Mutating a minibinder against a peptidase S1 domain-containing protein

The target is a peptidase S1 domain-containing protein from Cellia.

Target sequence: MKLCLIVASLCCFTIVRAQIRQVGAKDVSVQQYPFIAVISYARQLIGNGALIAPKWILTSASAVYSYPDSEYNVALGASDFYGSGKWYKVGQIFRHPEFVGWDYNIAMVLIRGKVQYTDTIQPIAIGTSFPETIEVTMLSYGQNEHNTTHLRGATYTLISDNTDCIRLLDEYMAKEMIWNRNGFCMIPPPGTIQGQWFNDAGAPMVAQGQLYAVFAFAEHEGGLNEGSVATRVASFHGWIQTIMSRKP

Starting binder: MKEHLKKPNPAIYVLYVLSKLNSEDINDEEFEELLKKLPEDAREAYKNASERQKRVVKYYAKHPKKMSFLK

Predicted structure:
């Protein structure tokens, strides 16, 4: 007989169910996704990014806007925020000059020193196609229902149409991001319960070995299927190349 | 004043300053009066902002509780 069901029917299952809101994300390793980067301030996880060149991390502007450039740190090669990884100081951060609000939410982080590639530290190529719909894996160290900092992967379908995606969004400024062709709406798999938490900012979204998006923002904190958007990286390919050429 | 907000995007700096001057929803006329209260460096930054940046600044200055992208 299920004693836990009988005893817990009064209170315990409600509490446990409320704490297990985000599902569908799975623990993964940095060996599987060696481009993943931790972004921290004062030893706190504040965001995520992707290694795209020996000195360059791509992330969201919102992940790296709150503090002076030199106060951020980056880690590569870590499967857990508190685990082993190689730490780099930040030299300079280039936030898109049009970033304000939701749109243009992209930044390039120039680290001090030069990354040495290993089996746990490798760059990812930027996707250059403009799909209307694509299935991706989002990688994040961000908080989850288990309050852990291990690297997790979650499946999303990204859409960018001016009908279904627009209907998912309440904020005018979020809709403007989609109208400008600079973003995606994020759709979890049917029948799954997964949402975004704080510290997901800049989380890379990849398919077939290519980077397509970085997590930008959710309209509602901790919400499930409630208007999360990602920056479409291909829309900024020219800007990314320009920034890298200025700081060889 | 937070110097790192002035670079690279002066529109963010303008919103930071405006958020210190007003925390309630306001109309267009009140927004224009609020702009007059900006210190000189923020006023110059707003003047030099792009038309898109000015539109976004106006929107969030009028609806400060929606300015979650800076929190």
């Amino acid at each position: 007989m299920k004693l836990c069901l009988i005893v817990a029917s009064l209170c315990c299952f409600t509490i446990v169910r409320a704490q297990i809101r985000q599902v569908g994300a799975k623990d993964v390793s940095v060996q599987q996704y060696p481009f993943i980067a931790v972004i921290s301030y004062a030893r706190q996880l504040i965001g995520n990014g992707a290694l795209i060149a020996p000195k360059w991390i791509l992330t969201s502007a919102s992940a790296v806007y709150s503090y002076p450039d030199s106060e951020y740190n980056v880690a590569l090669g870590a499967s857990d925020f508190y685990g082993s990884g190689k730490w780099y100081k930040v030299g300079q951060i280039f936030r898109h000059p049009e970033f304000v609000g939701w749109d243009y939410n992209i930044a390039m982080v120039l680290i001090r020193g030069k990354v040495q590639y290993t089996d746990t530290i490798q760059p990812i190529a930027i996707g250059t196609s403009f799909p209307e719909t694509i299935e991706v894996t989002m990688l994040s160290y961000g908080q989850n229902e288990h309050n852990t900092t291990h690297l997790r992967g979650a499946t999303y379908t990204l859409i960018s149409d001016n009908t279904d995606c627009i209907r998912l969004l309440d904020e005018y400024m979020a809709k403007e991001m989609i109208w400008n062709r600079n973003g995606f709406c994020m759709i979890p798999p049917p029948g799954t319960i997964q949402g975004q938490w704080f510290n997901d900012a800049g989380a890379p979204m990849v398919a077939q070995g290519q980077l397509y998006a970085v997590f930008a923002f959710a309209e509602h904190e901790g919400g499930l299927n409630e208007g999360s958007v990602a920056t479409r990286v291909a829309s900024f390919h020219g800007w990314i190349q320009t920034i890298m050429s200025r700081k060889p | 004043m937070k110097e790192h907000l002035k670079k690279p995007n002066p529109a963010i700096y303008v919103l930071y300053v405006l958020s210190k001057l007003n925390s309630e929803d306001i109309n267009d006329e009140e927004f224009e009066e609020l702009l007059k209260k900006l210190p000189e460096d923020a006023r110059e930054a707003y003047k030099n902002a792009s038309e898109r940046q000015k539109r976004v600044v106006k929107y969030y200055a009028k609806h400060p509780k929606k300015m979650s992208f800076l929190k």

Every structure and outcome here is a computed prediction, and none has been checked by experiment.

1. Problem: What happens when the starting binder takes A11->W in its second helix and F69->N in its tail loop? Solution: Predicted affinity decreases, and the candidate cannot be placed reliably on the target. Originally, both binder residues rest against target V100, with F69 also covering G101. Tryptophan may crowd this spot, or polar asparagine may cover it poorly, but the pair cannot be separated. The starting design stays.

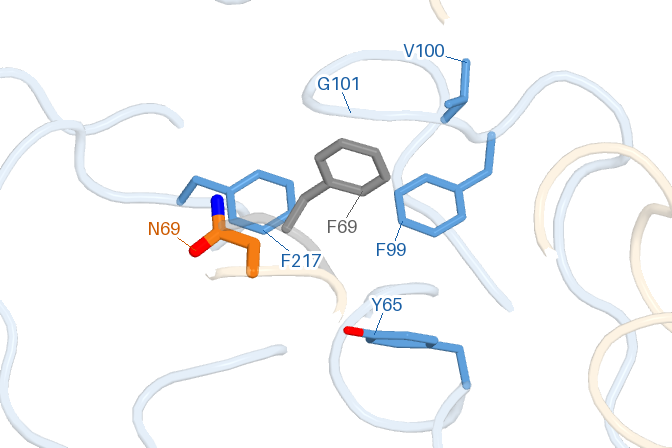
F69->N is shown near target Y65, V100, G101 and F217, with the old side chain gray, the new one orange and target residues blue. Only one of the repeated predictions is pictured each time, with dashes for its possible hydrogen bonds; the discussion ignores those that don't recur across predictions.

2. Problem: How does the binder respond to A11->M with R52->Y, in its fifth helix? Solution: The pair is predicted to be neutral and is not kept. Methionine meets target V100 as alanine does. Binder R52 forms a salt bridge with target E98, whereas tyrosine hydrogen-bonds to the backbone of target G101 and D103. The new bonds may offset the lost charge pairing.

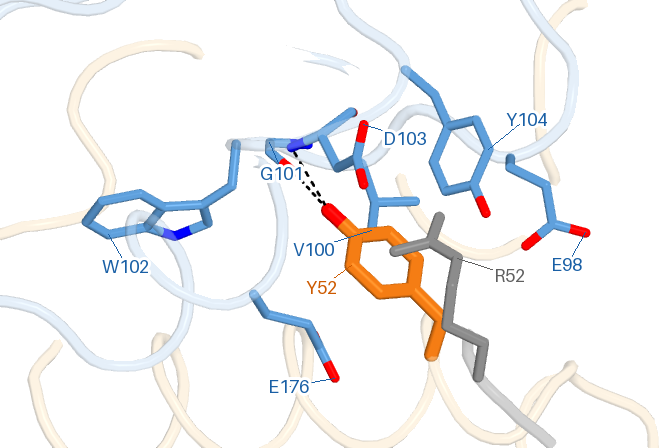
R52->Y is shown with target E98, G101, D103, Y104 and E176.

3. Problem: What follows from two loop mutations, N9->I and S50->K? Solution: A large predicted loss, with no dependable binding position. Binder N9 originally hydrogen-bonds to the backbone of target P97 and F99, and binder S50 to target E98. Isoleucine cannot make such side-chain bonds, and lysine may be too long to replace serine, despite its complementary charge. Either could be responsible, and both are dropped.

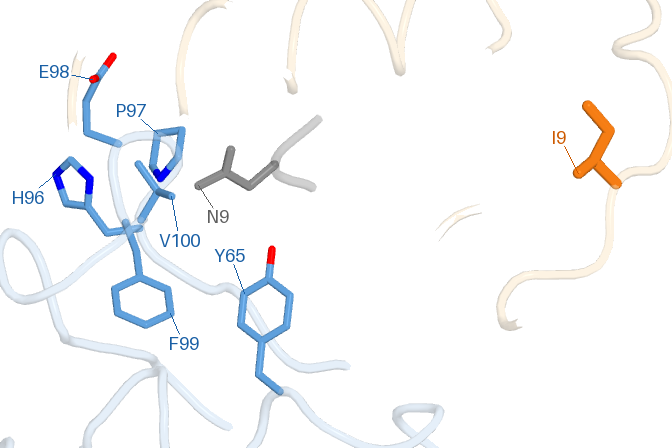
N9->I, laid onto the earlier design's pose, is shown with target Y65, P97, E98 and F99.

4. Problem: What if the binder takes L15->F in its second helix and F69->L? Solution: Predicted affinity is about unchanged, so the starting design remains. Binder L15 only grazes target V100, and phenylalanine there finds no lasting partner. The binder shifts, and residue 69 trades target V100 and G101 for E171 and E219. The tail seems able to settle in more than one place.

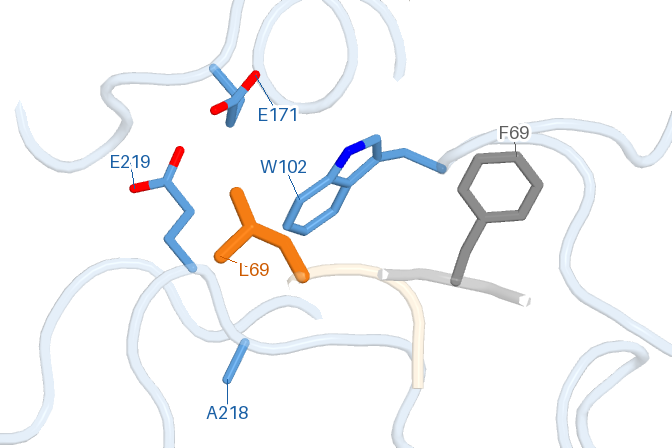
F69->L is shown with target W102, E171 and E219, with the old binder laid onto the new pose.

5. Problem: Consider P8->D in the first helix and N9->G just after it: which way does the prediction move? Solution: The modelled interaction gets stronger, making this the best design so far. Binder P8 simply lies against target R95, while aspartate adds a salt bridge to it, though close to the like charge of target D69. Glycine gives up the hydrogen bonds of N9, and the binder's tail gains backbone bonds to target Y65. The salt bridge plausibly contributes, but its effect is not isolated.

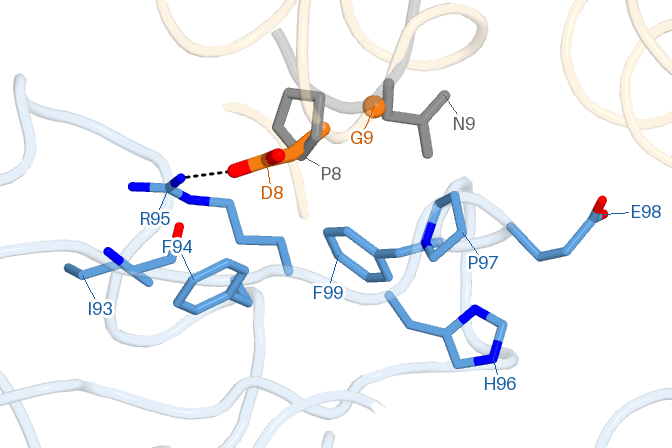
P8->D and N9->G are shown with target R95, P97 and F99.

6. Problem: How do V56->I and Y60->F, both in the fifth helix, fare? Solution: They are expected to hurt and are discarded. Isoleucine keeps the contacts of valine with target V100 and M173 and adds W102. Phenylalanine touches target W102 but lacks the hydroxyl that bonds to it, and leaves G101 and M173. Even conservative changes may disturb the fit of this helix.

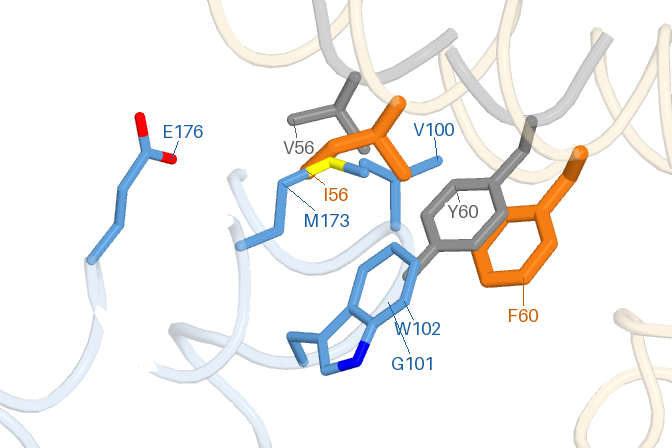
V56->I and Y60->F are shown with target V100, G101, W102 and M173.

7. Problem: What comes of D8->F with Y60->M? Solution: There is no clear predicted gain or loss, and neither is kept. Phenylalanine exchanges the salt bridge for contact with target Y65 and R95, also removing the like charge near target D69. Methionine loses the hydrogen bond to target W102 but still covers G101 and M173. That coverage may matter more than the bond.

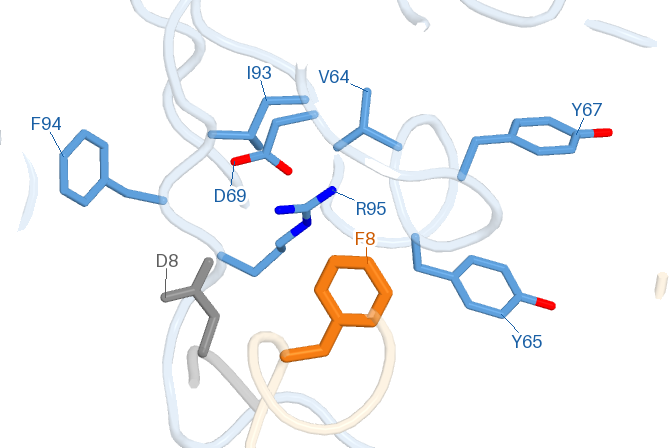
D8->F is shown with target Y65, D69 and R95.

8. Problem: What is the effect of G9->L with E51->P in the fifth helix? Solution: Predicted affinity increases, and both join the best design so far. Binder G9 has no lasting contact, whereas leucine nestles among target Y65, R95 and F99. Residue 51 makes no steady contact in either form. Filling an aromatic-lined site is the likelier explanation, though proline could act through the fold. Isoleucine at 9 fared differently, but it branches nearer the backbone and came with S50->K.

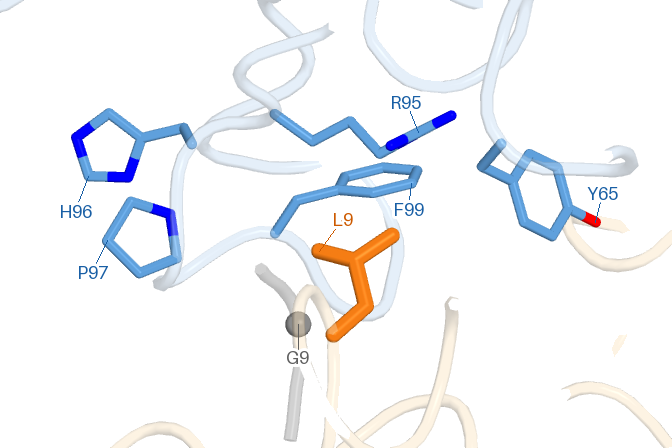
G9->L is shown with target Y65, R95 and F99.

9. Problem: Where do Y59->Q in the fifth helix and K71->E at the tail's end lead? Solution: The modelled interaction gets weaker, so both are dropped. The ring of binder Y59 leans on target M173, which glutamine hardly reaches. Residue 71 loses its backbone hydrogen bond to target Y65, and binder F69 leaves target V100. Reduced hydrophobic cover and a loosened tail are both possible causes.

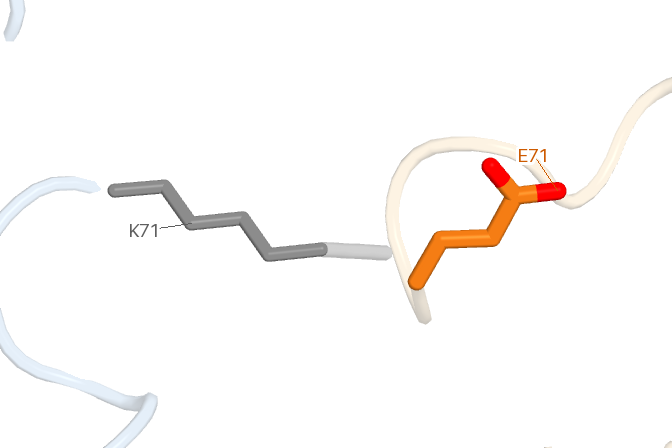
K71->E is shown with the old binder laid onto the new pose and no target residue near enough to draw.

10. Problem: And if the mutations are Y59->H and F69->Y? Solution: These are predicted to be neutral and are not carried forward. Histidine preserves the contact with target M173, suggesting that a smaller ring suffices. Tyrosine at 69 stays against target G101 and F217 and bonds to the G101 backbone, but leaves V100. A backbone bond to target Y65 appears at binder residue 69 as one disappears at 71.

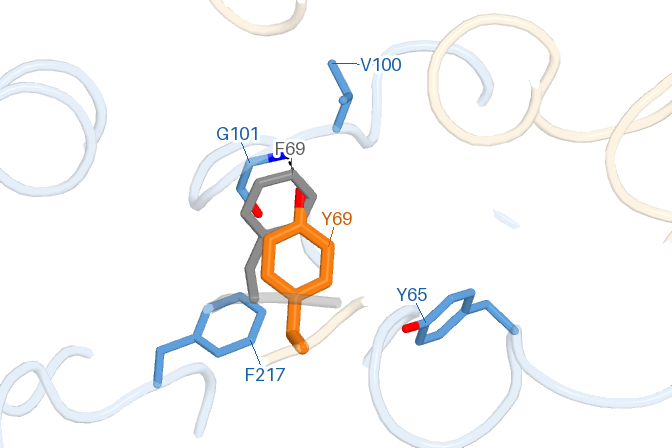
F69->Y is shown with target Y65, V100, G101 and F217.

11. Problem: What does Q53->L in the fifth helix do together with F69->W? Solution: The result is a predicted gain and becomes the best design so far. Leucine stays against target E98 but gives up glutamine's contact with V100 and hydrogen bond to the P97 backbone. Tryptophan covers target V100, G101 and F217, as phenylalanine does, and adds a main-chain bond to Y65. Binder Y60 gains target V100 and loses its bond to W102. The larger ring may suit this hydrophobic surface, although leucine could share the credit.

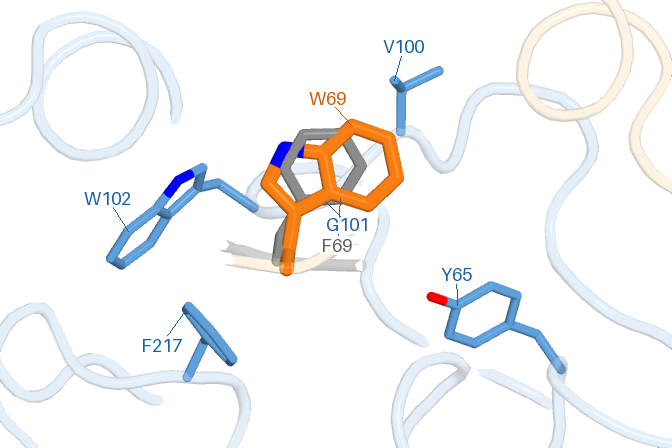
F69->W is shown with target Y65, V100, G101 and F217.

12. Problem: How does H4->Y in the first helix fare alongside W69->F? Solution: The combination is predicted to be deleterious and is set aside. Binder H4 bonds to the backbone of target Y65 and lies against Y67 and P68. Tyrosine extends these contacts along the loop, while binder L9 loses target Y65. Phenylalanine at 69 keeps the same partners as tryptophan. The contacts do not clearly explain the loss, and more of them need not mean a better fit.

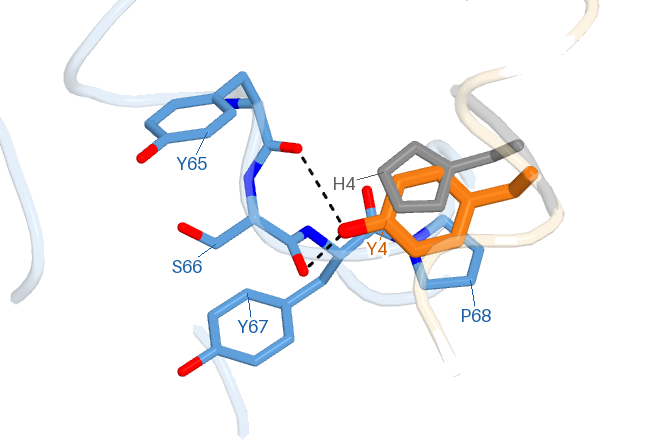
H4->Y is shown with target Y65, S66, Y67 and P68.

13. Problem: What about K66->A and S68->L in the binder's tail loop? Solution: The modelled interaction holds steady, and neither is adopted. Lysine by now only skims target E171, as does alanine. Leucine settles against target F217, which serine scarcely meets. Both positions seem peripheral.

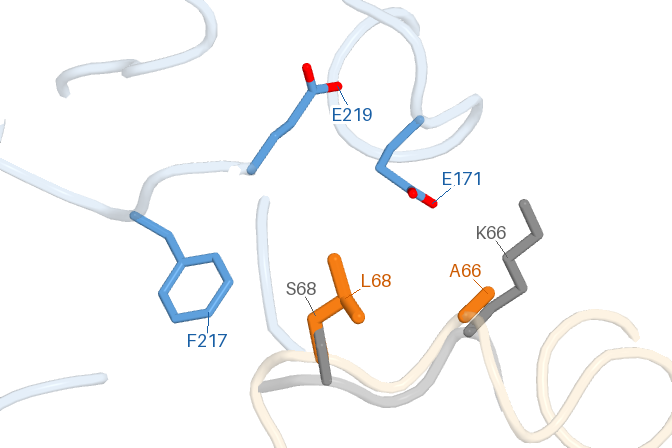
S68->L and K66->A are shown with target E171, F217 and E219.

14. Problem: What results from L9->S with L70->I in the tail? Solution: Predicted affinity decreases, so the best design so far stands. Small, polar serine leaves target Y65 and F99 and only brushes R95, while binder I12 loses target V100. Residue 70 is marginal to target Y65 either way. The emptied site at 9 is the likelier cause, echoing the comparison of glycine with leucine.

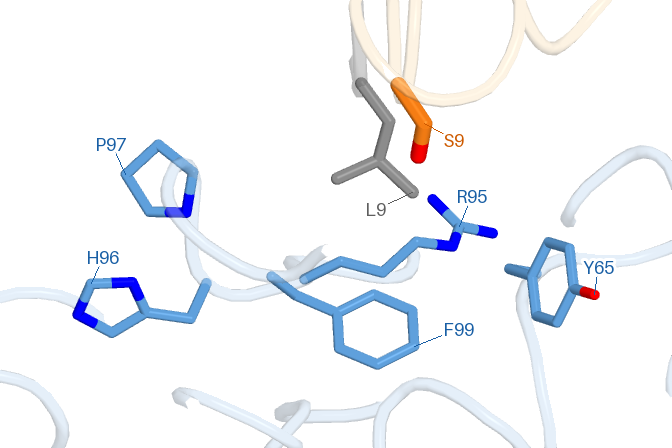
L9->S is shown with target Y65, R95 and F99.

15. Problem: How do H4->W and R55->L, in the fifth helix, affect the binder? Solution: The pair is expected to hurt and is not retained. Tryptophan spreads over target Y65 through P68 but lacks histidine's hydrogen bond to the Y65 backbone. Leucine cannot replace the salt bridge from binder R55 to target E176 and makes no lasting contact. Either lost polar interaction could account for the result.

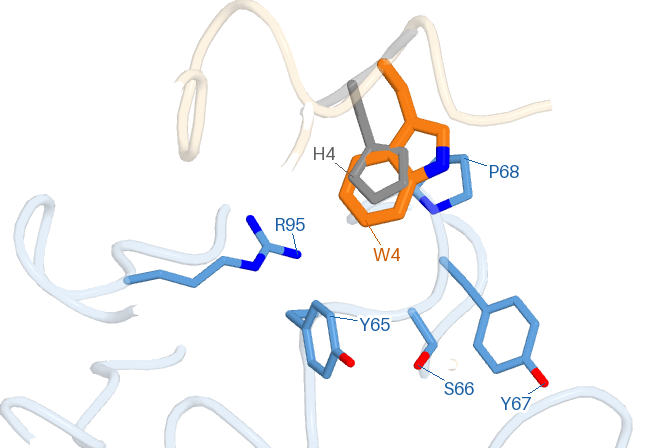
H4->W is shown with target Y65, S66, Y67 and P68.

16. Problem: What happens with L5->V in the first helix and I12->M in the second? Solution: A predicted loss, and both are dropped. Residue 5 only grazes target Y65 before and after. Binder I12 fits against target Y65, F99 and V100, but methionine misses F99. A compact, branched side chain may fill this site better than a flexible one.

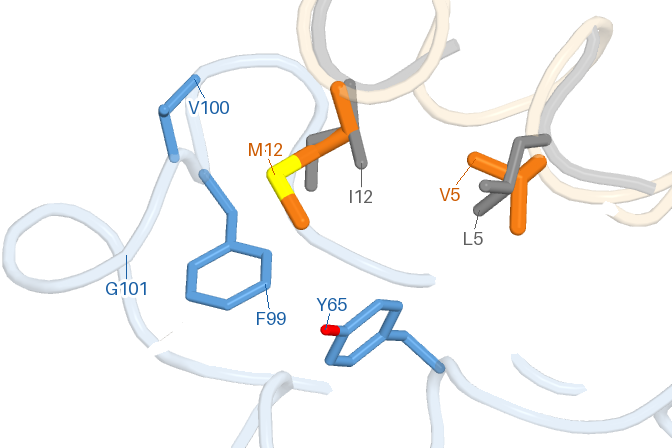
I12->M and L5->V are shown with target Y65, F99 and V100.

17. Problem: What is the outcome of I26->V, in a loop, with Y60->L? Solution: The modelled interaction gets much weaker, and the candidate is discarded. Residue 26 makes no steady target contact in either form. Leucine at 60 leaves target V100 and M173 for W102, and binder W69 loses target F217. Phenylalanine at 60 also left M173 in a candidate with a predicted loss, while methionine kept it in a neutral one. Reaching M173 may therefore matter, though each came with another mutation.

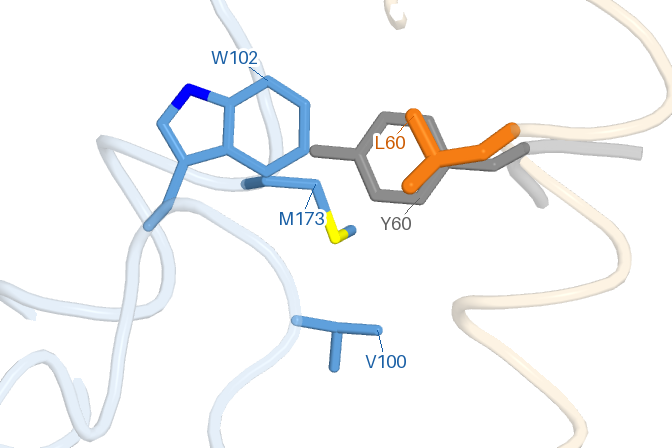
Y60->L is shown with target V100, W102 and M173.

18. Problem: How does the binder take L5->E with I12->P? Solution: Predicted affinity decreases sharply, so neither is kept. Glutamate loses the faint contact of leucine with target Y65. Proline keeps only target V100, giving up Y65 and F99, and may distort the second helix. The binder shifts, and its H4 comes away from target Y67 and P68.

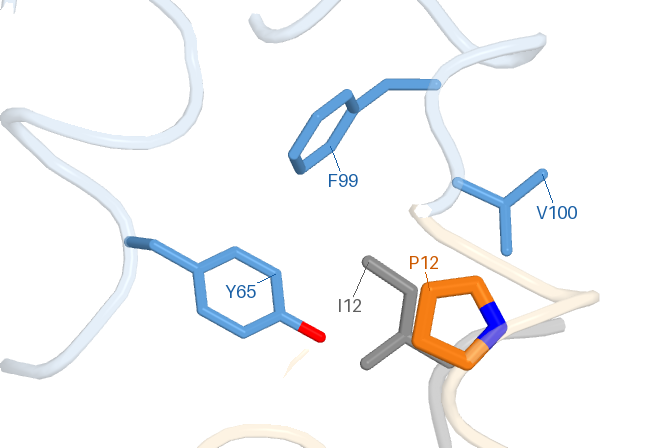
I12->P is shown with target Y65, F99 and V100.

The best design overall is candidate 11, which differs from the start by P8->D, N9->L, E51->P, Q53->L and F69->W. Its interface is modelled with confidence, and its predicted binding is far better than that of the starting design.

Final binder: MKEHLKKDLPAIYVLYVLSKLNSEDINDEEFEELLKKLPEDAREAYKNASPRLKRVVKYYAKHPKKMSWLK

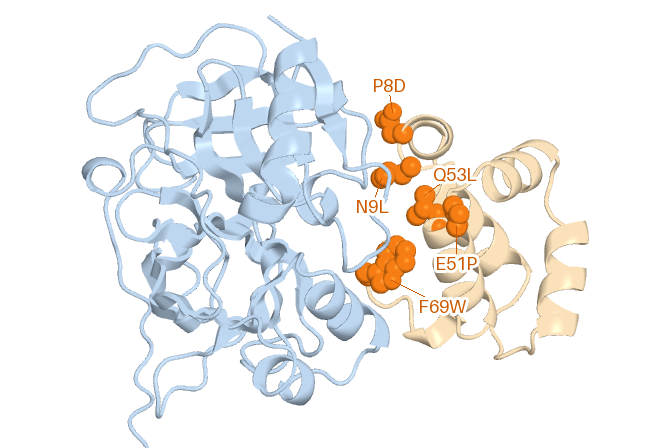
The whole final complex is shown with the target pale blue, the binder pale orange and the side chains that differ from the start as orange spheres.

What does this target want from a binder? Since the mutations came in pairs, each preference is an inference. The predictions favor hydrophobic cover of target Y65, F99 and V100 by binder L9 and I12. They also favor binder V56, a ring at 59 and tyrosine or methionine at 60 against target M173, and a large aromatic at 69, preferably tryptophan, across target V100, G101 and F217.

Around these contacts, the favored design places binder D8 against target R95, S50, R52 and L53 against target E98, and R55 against target E176, although aromatics at 8 and 52 appear tolerated. Binder H4 and the tail backbone hydrogen-bond to target Y65.

The predictions argue against serine at 9, methionine or proline at 12, larger aromatics at 4, and substitutions at 59 or 60 that let go of target M173. The pairing of N9->I with S50->K is also strongly disfavored.